# Designing an Antibody Against FliT, One Replacement at a Time

## The target and its site

The target is FliT, a flagellar protein from Burkholderiaceae; the sequence used here may be only one domain of it. FliT proteins are best known as chaperones in flagellum assembly.

Target sequence: MNSPLELFSYYEAIAAVTARMLNAARSDDWNQLFKLQTEYERLIDEIRPIDARVVLDEPGRQTKHDLIRRILDNDAGIRELASPRIARLSALIASDRQTRALHDMYGMKPIRN

The binder is an antibody Fv, a heavy and a light variable domain that reach the target mainly through their binding loops, the CDRs. The prefixes H: and L: mark its two chains, each numbered sequentially; a residue without a prefix belongs to the target.

Starting design: VH: QVQLQESGAELVRPGASVKLSCKASGYTFTYYYINWVKQRPGQGLEWIGNIYPGNGNTNYNQKFKDKATLTVDKSSNTAYIQLSSPTSEDSAVYYCTRGPSAEAYWGQGTTLTVSA VL: DIQLTQSPALMSASPGEKVTMTCSASSSIGRVYWYQQKPRSSPKPWIYLTFLLLSGVPARFSGSGSGTSYSLTISSMEAEDAATYYCQQISSNPFTFGGGTKLELK

The site is mostly helical and mixes greasy, polar and charged residues. The starting design is modelled against Leu5, Glu6, Ser9, Tyr10, Glu12 and Ala13, with Arg42 and Glu46 further along. All structures and effects here are computed from modelled interfaces, not measured by experiment, so whether any design really binds is unknown.

Each design below is compared with the incumbent, the best design so far. At first, that is the starting design.

## Where the two chains meet the helices

Problem: What happens with H:Ala102Ser + L:Ser91Leu, one replacement in each chain's CDR3?

Solution: This design is much less likely to bind, by the model, and the incumbent stays. L:Ser91 had hydrogen-bonded to Glu6, while H:Ala102 only grazed Ala13 and Ala16. The new pose is too uncertain to read contacts from. Leucine's side chain cannot hydrogen-bond, which may contribute, but the two effects are not separated.

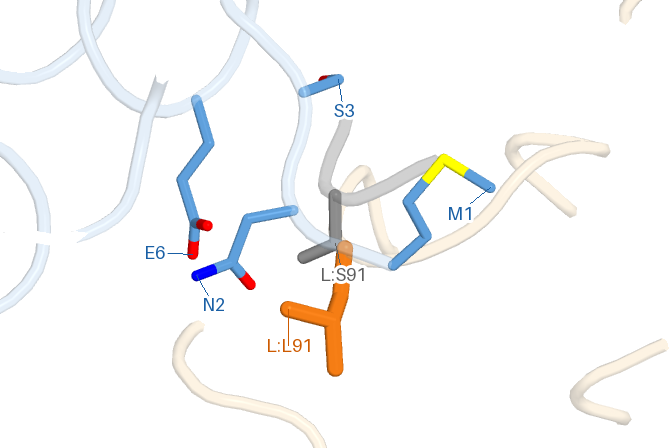
L:Ser91Leu near Met1, Asn2, Ser3 and Glu6, with the old side chain in gray, the new one in orange and the target in blue. Only one of the repeated predictions is pictured each time, with dashes for its possible hydrogen bonds; some don't hold up in repeat predictions, and the text doesn't count them.

Problem: Can H:Tyr32Gln + L:Leu52Lys, in heavy CDR1 and light CDR2, improve on the incumbent?

Solution: It is expected to be a weaker binder, so neither replacement is kept. H:Tyr32 had packed against Glu12, and L:Leu52 lay at the edge of Glu39 and Leu43. No reliable pose shows what replaces those contacts. Glutamine lacks tyrosine's aromatic ring, a possible reason, though the lysine could equally be responsible.

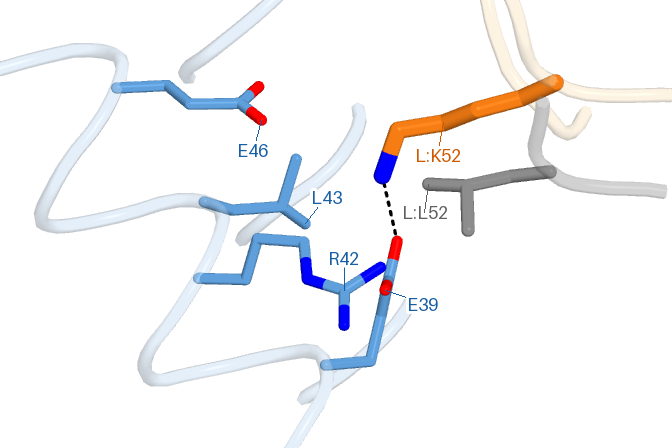
L:Leu52Lys beside Glu39, Arg42, Leu43 and Glu46.

## The heavy-chain tyrosines

Problem: How much does the side chain at H:33, in CDR1, matter? H:Tyr33Ala trims it to a methyl group.

Solution: Computed binding goes down, and the tyrosine stays. It had packed on Leu5. The alanine model is not trustworthy enough to show new contacts, but the loss of a large aromatic surface is a likely cause.

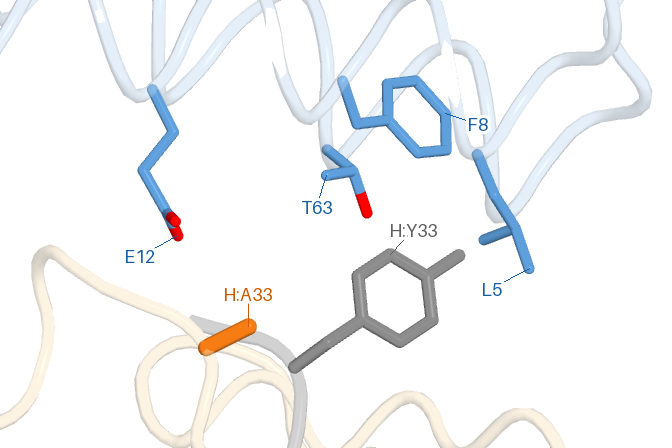
H:Tyr33Ala with Leu5, Phe8, Glu12 and Thr63.

Problem: H:Tyr32Phe + H:Tyr52Gly keeps a ring in CDR1 but removes a whole side chain in CDR2. Does the heavy chain tolerate that?

Solution: By the model, this design is much less likely to bind, and it is dropped. H:Tyr32 had packed on Glu12, while H:Tyr52 had only a marginal contact with Thr63. The new pose is unclear. Phenylalanine loses just a hydroxyl and glycine loses everything, so the glycine may be the costlier change, but nothing here isolates it.

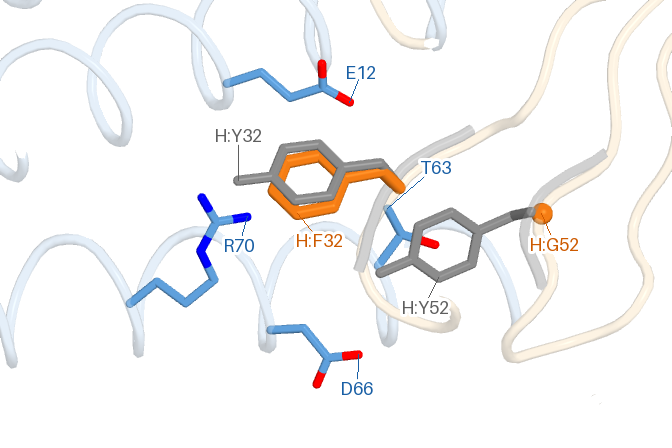
H:Tyr32Phe and H:Tyr52Gly, laid onto the earlier pose, with Glu12, Thr63, Asp66 and Arg70.

## The tip of heavy CDR3

Problem: What does a long, positively charged side chain do at the CDR3 tip, in H:Pro100Arg?

Solution: Computed binding goes down sharply, and the proline remains. Its backbone had hydrogen-bonded to Ser9, and no dependable pose shows whether arginine keeps that bond. Arginine's bulk may be hard to fit here, even with acidic residues nearby.

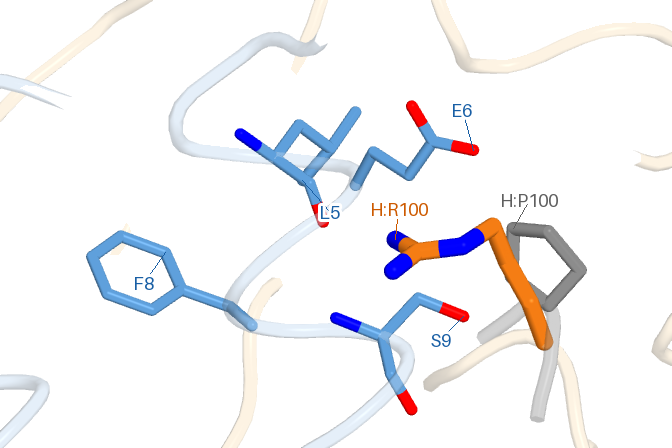
H:Pro100Arg, laid onto the earlier pose, near Leu5, Glu6, Phe8 and Ser9.

Problem: What if the same tip becomes small instead, with H:Pro100Ser + H:Ser101Ala?

Solution: This design is expected to be a much stronger binder, and both replacements enter the incumbent. H:Ser100 now hydrogen-bonds to Glu12, in place of the proline's backbone bond to Ser9. H:Ala101 has no lasting contact, where H:Ser101 had packed on Glu12.

The binder also shifts. H:Tyr31 packs on Asp66 and its backbone bonds to Arg70, while H:Tyr52 hydrogen-bonds to Asp66. In exchange, H:Tyr33 leaves Leu5, L:Tyr33 leaves Ser9 and L:Leu49 leaves Tyr10. Two small residues may allow this new fit, but their separate shares are unknown.

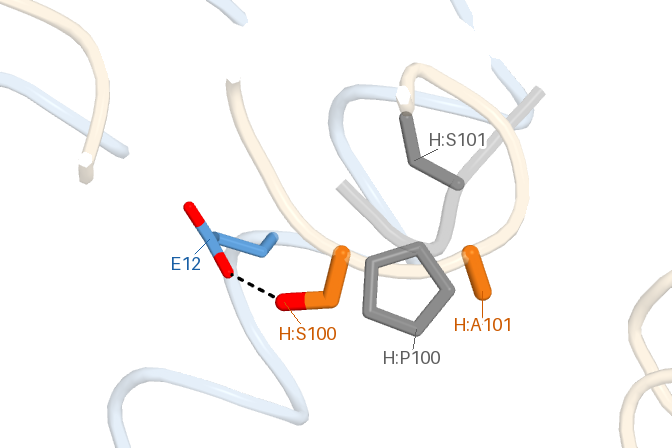
H:Pro100Ser and H:Ser101Ala near Glu12, with the old binder laid onto the new pose.

## Heavy CDR1 and CDR2, with light-chain partners

Problem: Can lysines work in H:Tyr33Lys + L:Ser92Lys, in heavy CDR1 and light CDR3?

Solution: The model makes this design less likely to bind, and the incumbent holds. H:Tyr33 had packed on Phe8 and Thr63, and L:Ser92 had just reached Glu6; neither lysine finds a stable partner. The pose moves, and H:Tyr32 trades Arg70 for Thr63 and Asp66. Lysine cannot replace tyrosine's aromatic surface, which may explain part of the loss.

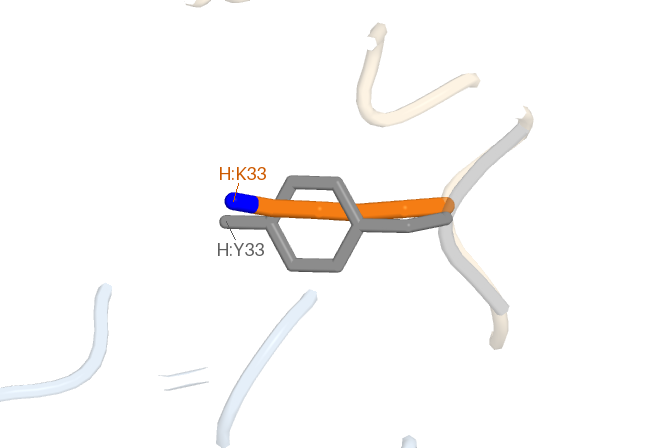
H:Tyr33Lys, with the old binder laid onto the new pose and no target residue close enough to be drawn.

Problem: Does a bigger ring help when a charge is removed elsewhere? The design is H:Tyr32Trp + L:Arg31Val, with both positions in a CDR1.

Solution: It is expected to be a much weaker binder, and neither replacement is carried forward. L:Arg31 had formed salt bridges with Glu39 and Glu46, despite lying close to the like-charged Arg42. Valine packs on Glu6 instead. H:Tyr32 had packed on Arg70, whereas the tryptophan meets Glu12 and Leu67 in a shifted pose. Uncharged valine cannot form those salt bridges, a probable part of the cost, though the tryptophan's share is unknown.

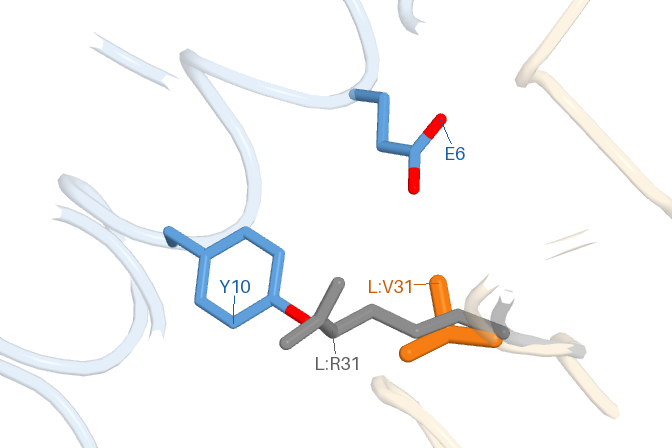
L:Arg31Val near Glu6 and Tyr10, with the old binder laid onto the new pose.

Problem: Is serine, also polar but shorter, a fair substitute for asparagine in heavy CDR2, as H:Asn55Ser?

Solution: Computed binding drops, so asparagine stays. Its side chain had hydrogen-bonded to Thr63 and to the backbone of Pro59. Serine only packs on Pro59, perhaps because it is too short to keep both bonds. L:Leu52 also loses its packing on Glu39.

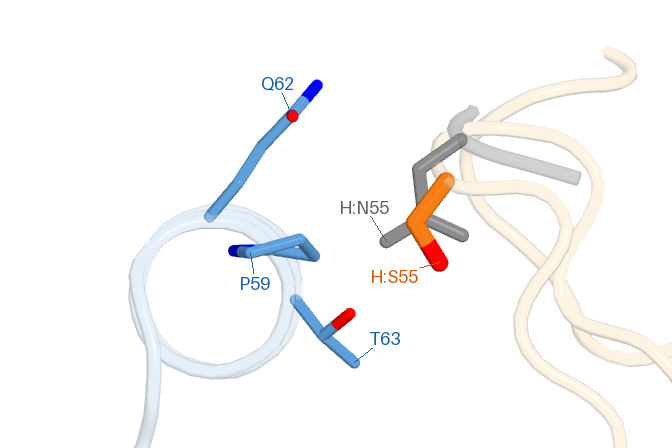
H:Asn55Ser with Pro59, Gln62 and Thr63.

## Light CDR3 and the light-chain framework

Problem: What does a negative charge do in light CDR3, next to an acidic patch, with L:Asn93Asp?

Solution: This design is more likely to bind, by the model, and becomes the incumbent. The aspartate keeps the asparagine's packing on Leu5, and its backbone gains a hydrogen bond to Glu6. Nearby, H:Trp47 packs on Leu5, L:Phe51 packs on Glu39, and the backbone of L:Ile90 bonds to Ser9. L:Arg31 gives up its salt bridge with Glu39. Charge does not explain the gain, since Glu6 is acidic too; the added contacts merely accompany it.

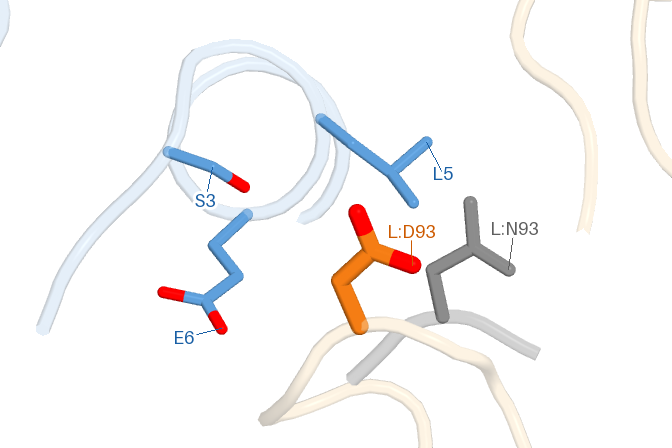
L:Asn93Asp near Ser3, Leu5 and Glu6.

Problem: L:Tyr48 is a framework residue beside light CDR2. Could a small acid, L:Tyr48Asp, do better there?

Solution: It is expected to be a stronger binder, and the aspartate joins the incumbent. The tyrosine had packed on Arg20 and hydrogen-bonded to it; the aspartate forms a salt bridge with the same arginine. Opposite charges offer a simple explanation. L:Asp93 also comes to pack on Glu6.

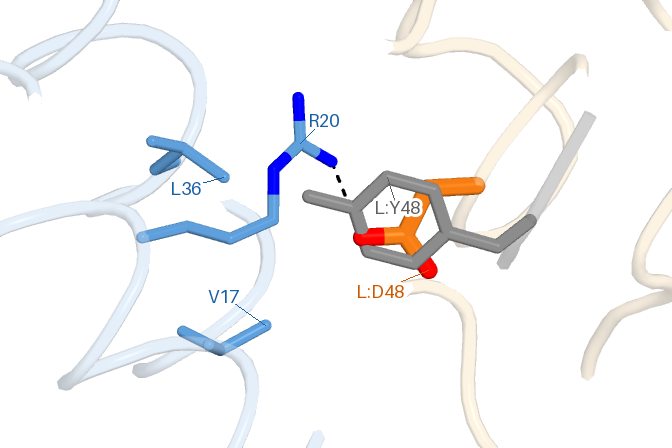
L:Tyr48Asp with Val17, Arg20 and Leu36.

## Back to the heavy loops and light CDR3

Problem: Can the glycine just before the heavy CDR3 tip be stiffened, with H:Gly99Pro?

Solution: Computed binding falls a long way, and the glycine is retained. It had only skimmed Glu12, while proline packs there properly, and L:Arg31 even regains Glu39. Yet H:Tyr31 loses Asp66, H:Glu103 loses Ala16 and L:Leu49 loses Val17. Proline is much more rigid than glycine, so the loop may no longer suit its surroundings.

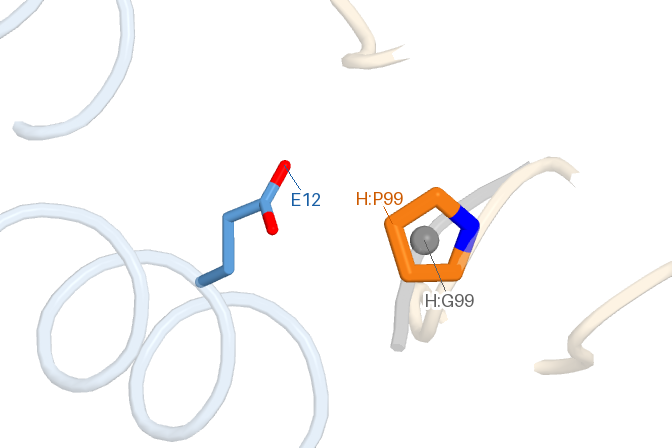
H:Gly99Pro beside Glu12.

Problem: How does light CDR3 respond to L:Ile90Leu + L:Phe95Pro?

Solution: The model rates this design much less likely to bind, and the incumbent is unchanged. L:Phe95 had packed on Leu5 and Ser9, but the proline scarcely meets Leu5. The backbone bond from L:90 to Ser9 disappears, and H:Asn55 no longer packs on Pro59. Losing the aromatic ring is a plausible cause, though this pair cannot separate the two replacements.

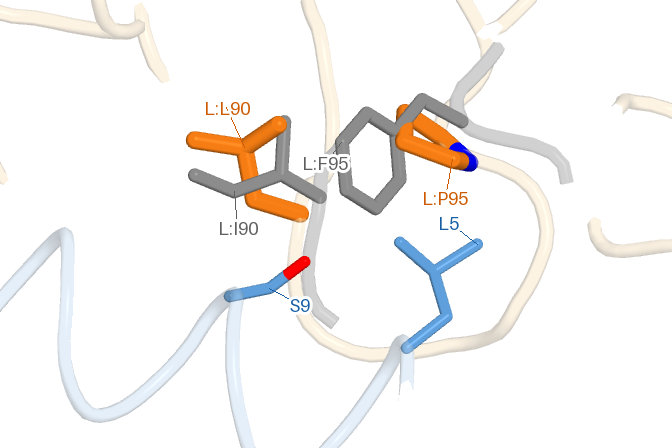
L:Phe95Pro and L:Ile90Leu with Leu5 and Ser9.

Problem: What happens with H:Tyr33Ala + H:Gly99Lys, a truncation in CDR1 and a new charge in CDR3?

Solution: This is expected to be a weaker binder, and it goes no further. H:Tyr33 had packed on Phe8, Glu12 and Thr63; alanine only brushes Glu12, and the lysine has no settled contact. H:Tyr52 swings from Asp66 to Phe8 and Glu12, and H:Tyr31 loses Asp66. The missing ring may matter most, but the lysine muddies the picture.

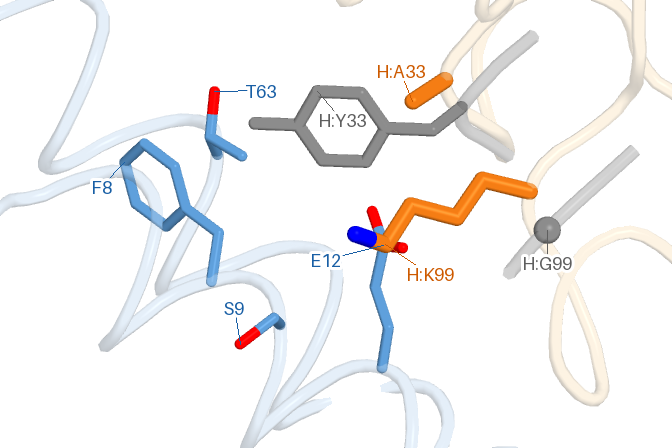
H:Tyr33Ala and H:Gly99Lys with Phe8, Ser9, Glu12 and Thr63.

Problem: And without the lysine, with H:Tyr33Ala alone in the current incumbent?

Solution: Computed binding still goes down, and the tyrosine is kept. The contact changes match those of the previous design, including the move of H:Tyr52. Removing the ring is therefore enough for a loss, and the lysine is not needed to explain one.

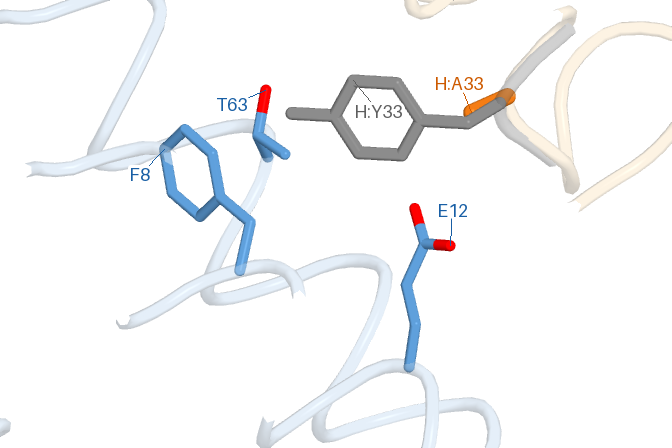
H:Tyr33Ala near Phe8, Glu12 and Thr63.

Problem: What does L:Phe95Pro do by itself?

Solution: It is much less likely to bind, by the model, so phenylalanine stays. Proline still packs on Leu5 but loses Ser9, as does the backbone of L:Ile90. This replacement alone is enough for a large predicted loss, perhaps because proline is smaller and not aromatic. The effect of L:Ile90Leu remains unknown.

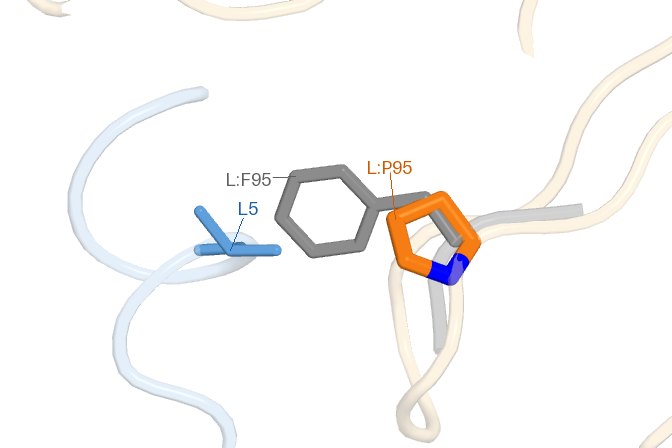
L:Phe95Pro near Leu5, with the old binder laid onto the new pose.

## The edges of light CDR2 and heavy CDR2

Problem: Does the greasy side chain of L:Leu53, in CDR2, earn its place against L:Leu53Thr?

Solution: Computed binding stays about level, and the incumbent keeps its leucine. In both versions the contact is a hydrogen bond from the residue's backbone to Arg20, which could explain why the side chain matters little.

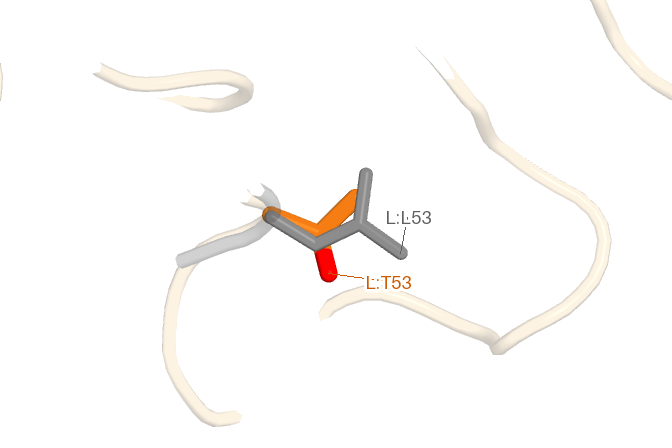
L:Leu53Thr, with no target residue close enough to be drawn.

Problem: Can a large aromatic in heavy CDR2, H:Asn50Tyr, make more of Leu5?

Solution: It is expected to be a much weaker binder, and asparagine stays. H:Asn50 had scarcely met Leu5, and the tyrosine does pack on it. But the pose shifts: H:Tyr31 and H:Tyr32 give up Arg70 for Thr63, and H:Tyr33 loses Glu12. The added bulk probably disturbs more than it gains.

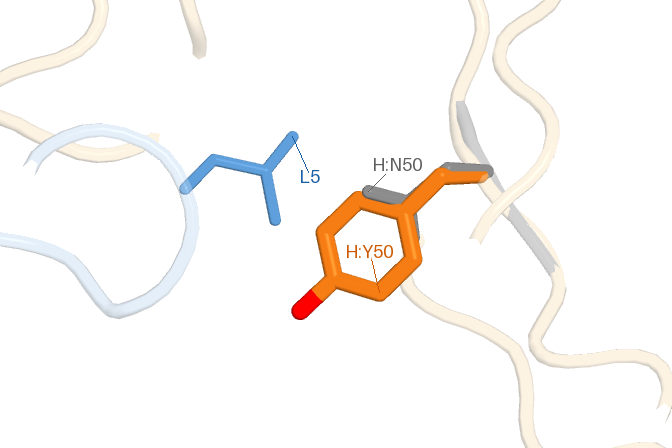
H:Asn50Tyr near Leu5, with the old binder laid onto the new pose.

## The final complex

The best design overall carries H:Pro100Ser + H:Ser101Ala + L:Asn93Asp + L:Tyr48Asp. It is expected to be a much stronger binder than the starting design.

Final design: VH: QVQLQESGAELVRPGASVKLSCKASGYTFTYYYINWVKQRPGQGLEWIGNIYPGNGNTNYNQKFKDKATLTVDKSSNTAYIQLSSPTSEDSAVYYCTRGSAAEAYWGQGTTLTVSA VL: DIQLTQSPALMSASPGEKVTMTCSASSSIGRVYWYQQKPRSSPKPWIDLTFLLLSGVPARFSGSGSGTSYSLTISSMEAEDAATYYCQQISSDPFTFGGGTKLELK

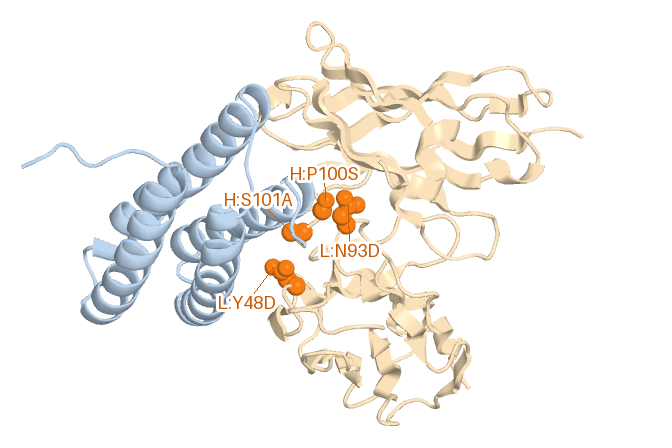
The whole final complex, with the target in pale blue, the binder in pale orange and the side chains that differ from the start as orange spheres.

## What this target wants from a binder

The predictions favor aromatic side chains in heavy CDR1 and CDR2. H:Tyr33 has the clearest support, since alanine alone lowers computed binding in two backgrounds. H:Tyr32 and H:Tyr52 look useful beside Arg70, Thr63 and Asp66, but their replacements were tested only in pairs. H:Asn55 should keep a side chain that can hydrogen-bond to both Pro59 and Thr63.

On the light chain, L:Phe95 should stay aromatic against Leu5 and Ser9. An acid at L:48 suits Arg20, and aspartate is also favored at L:93, for reasons that are less clear. L:Arg31, which faces Glu46, is probably worth keeping, though its loss was never tested alone. L:53 tolerates a polar side chain.

The heavy CDR3 tip favors small residues at H:100 and H:101, as a pair. The model advises against arginine at H:100, proline at H:99 or L:95, and extra bulk at H:50. A new contact is no guarantee: H:Gly99Pro and H:Asn50Tyr both gain packing and still lose, by prediction, as contacts elsewhere give way.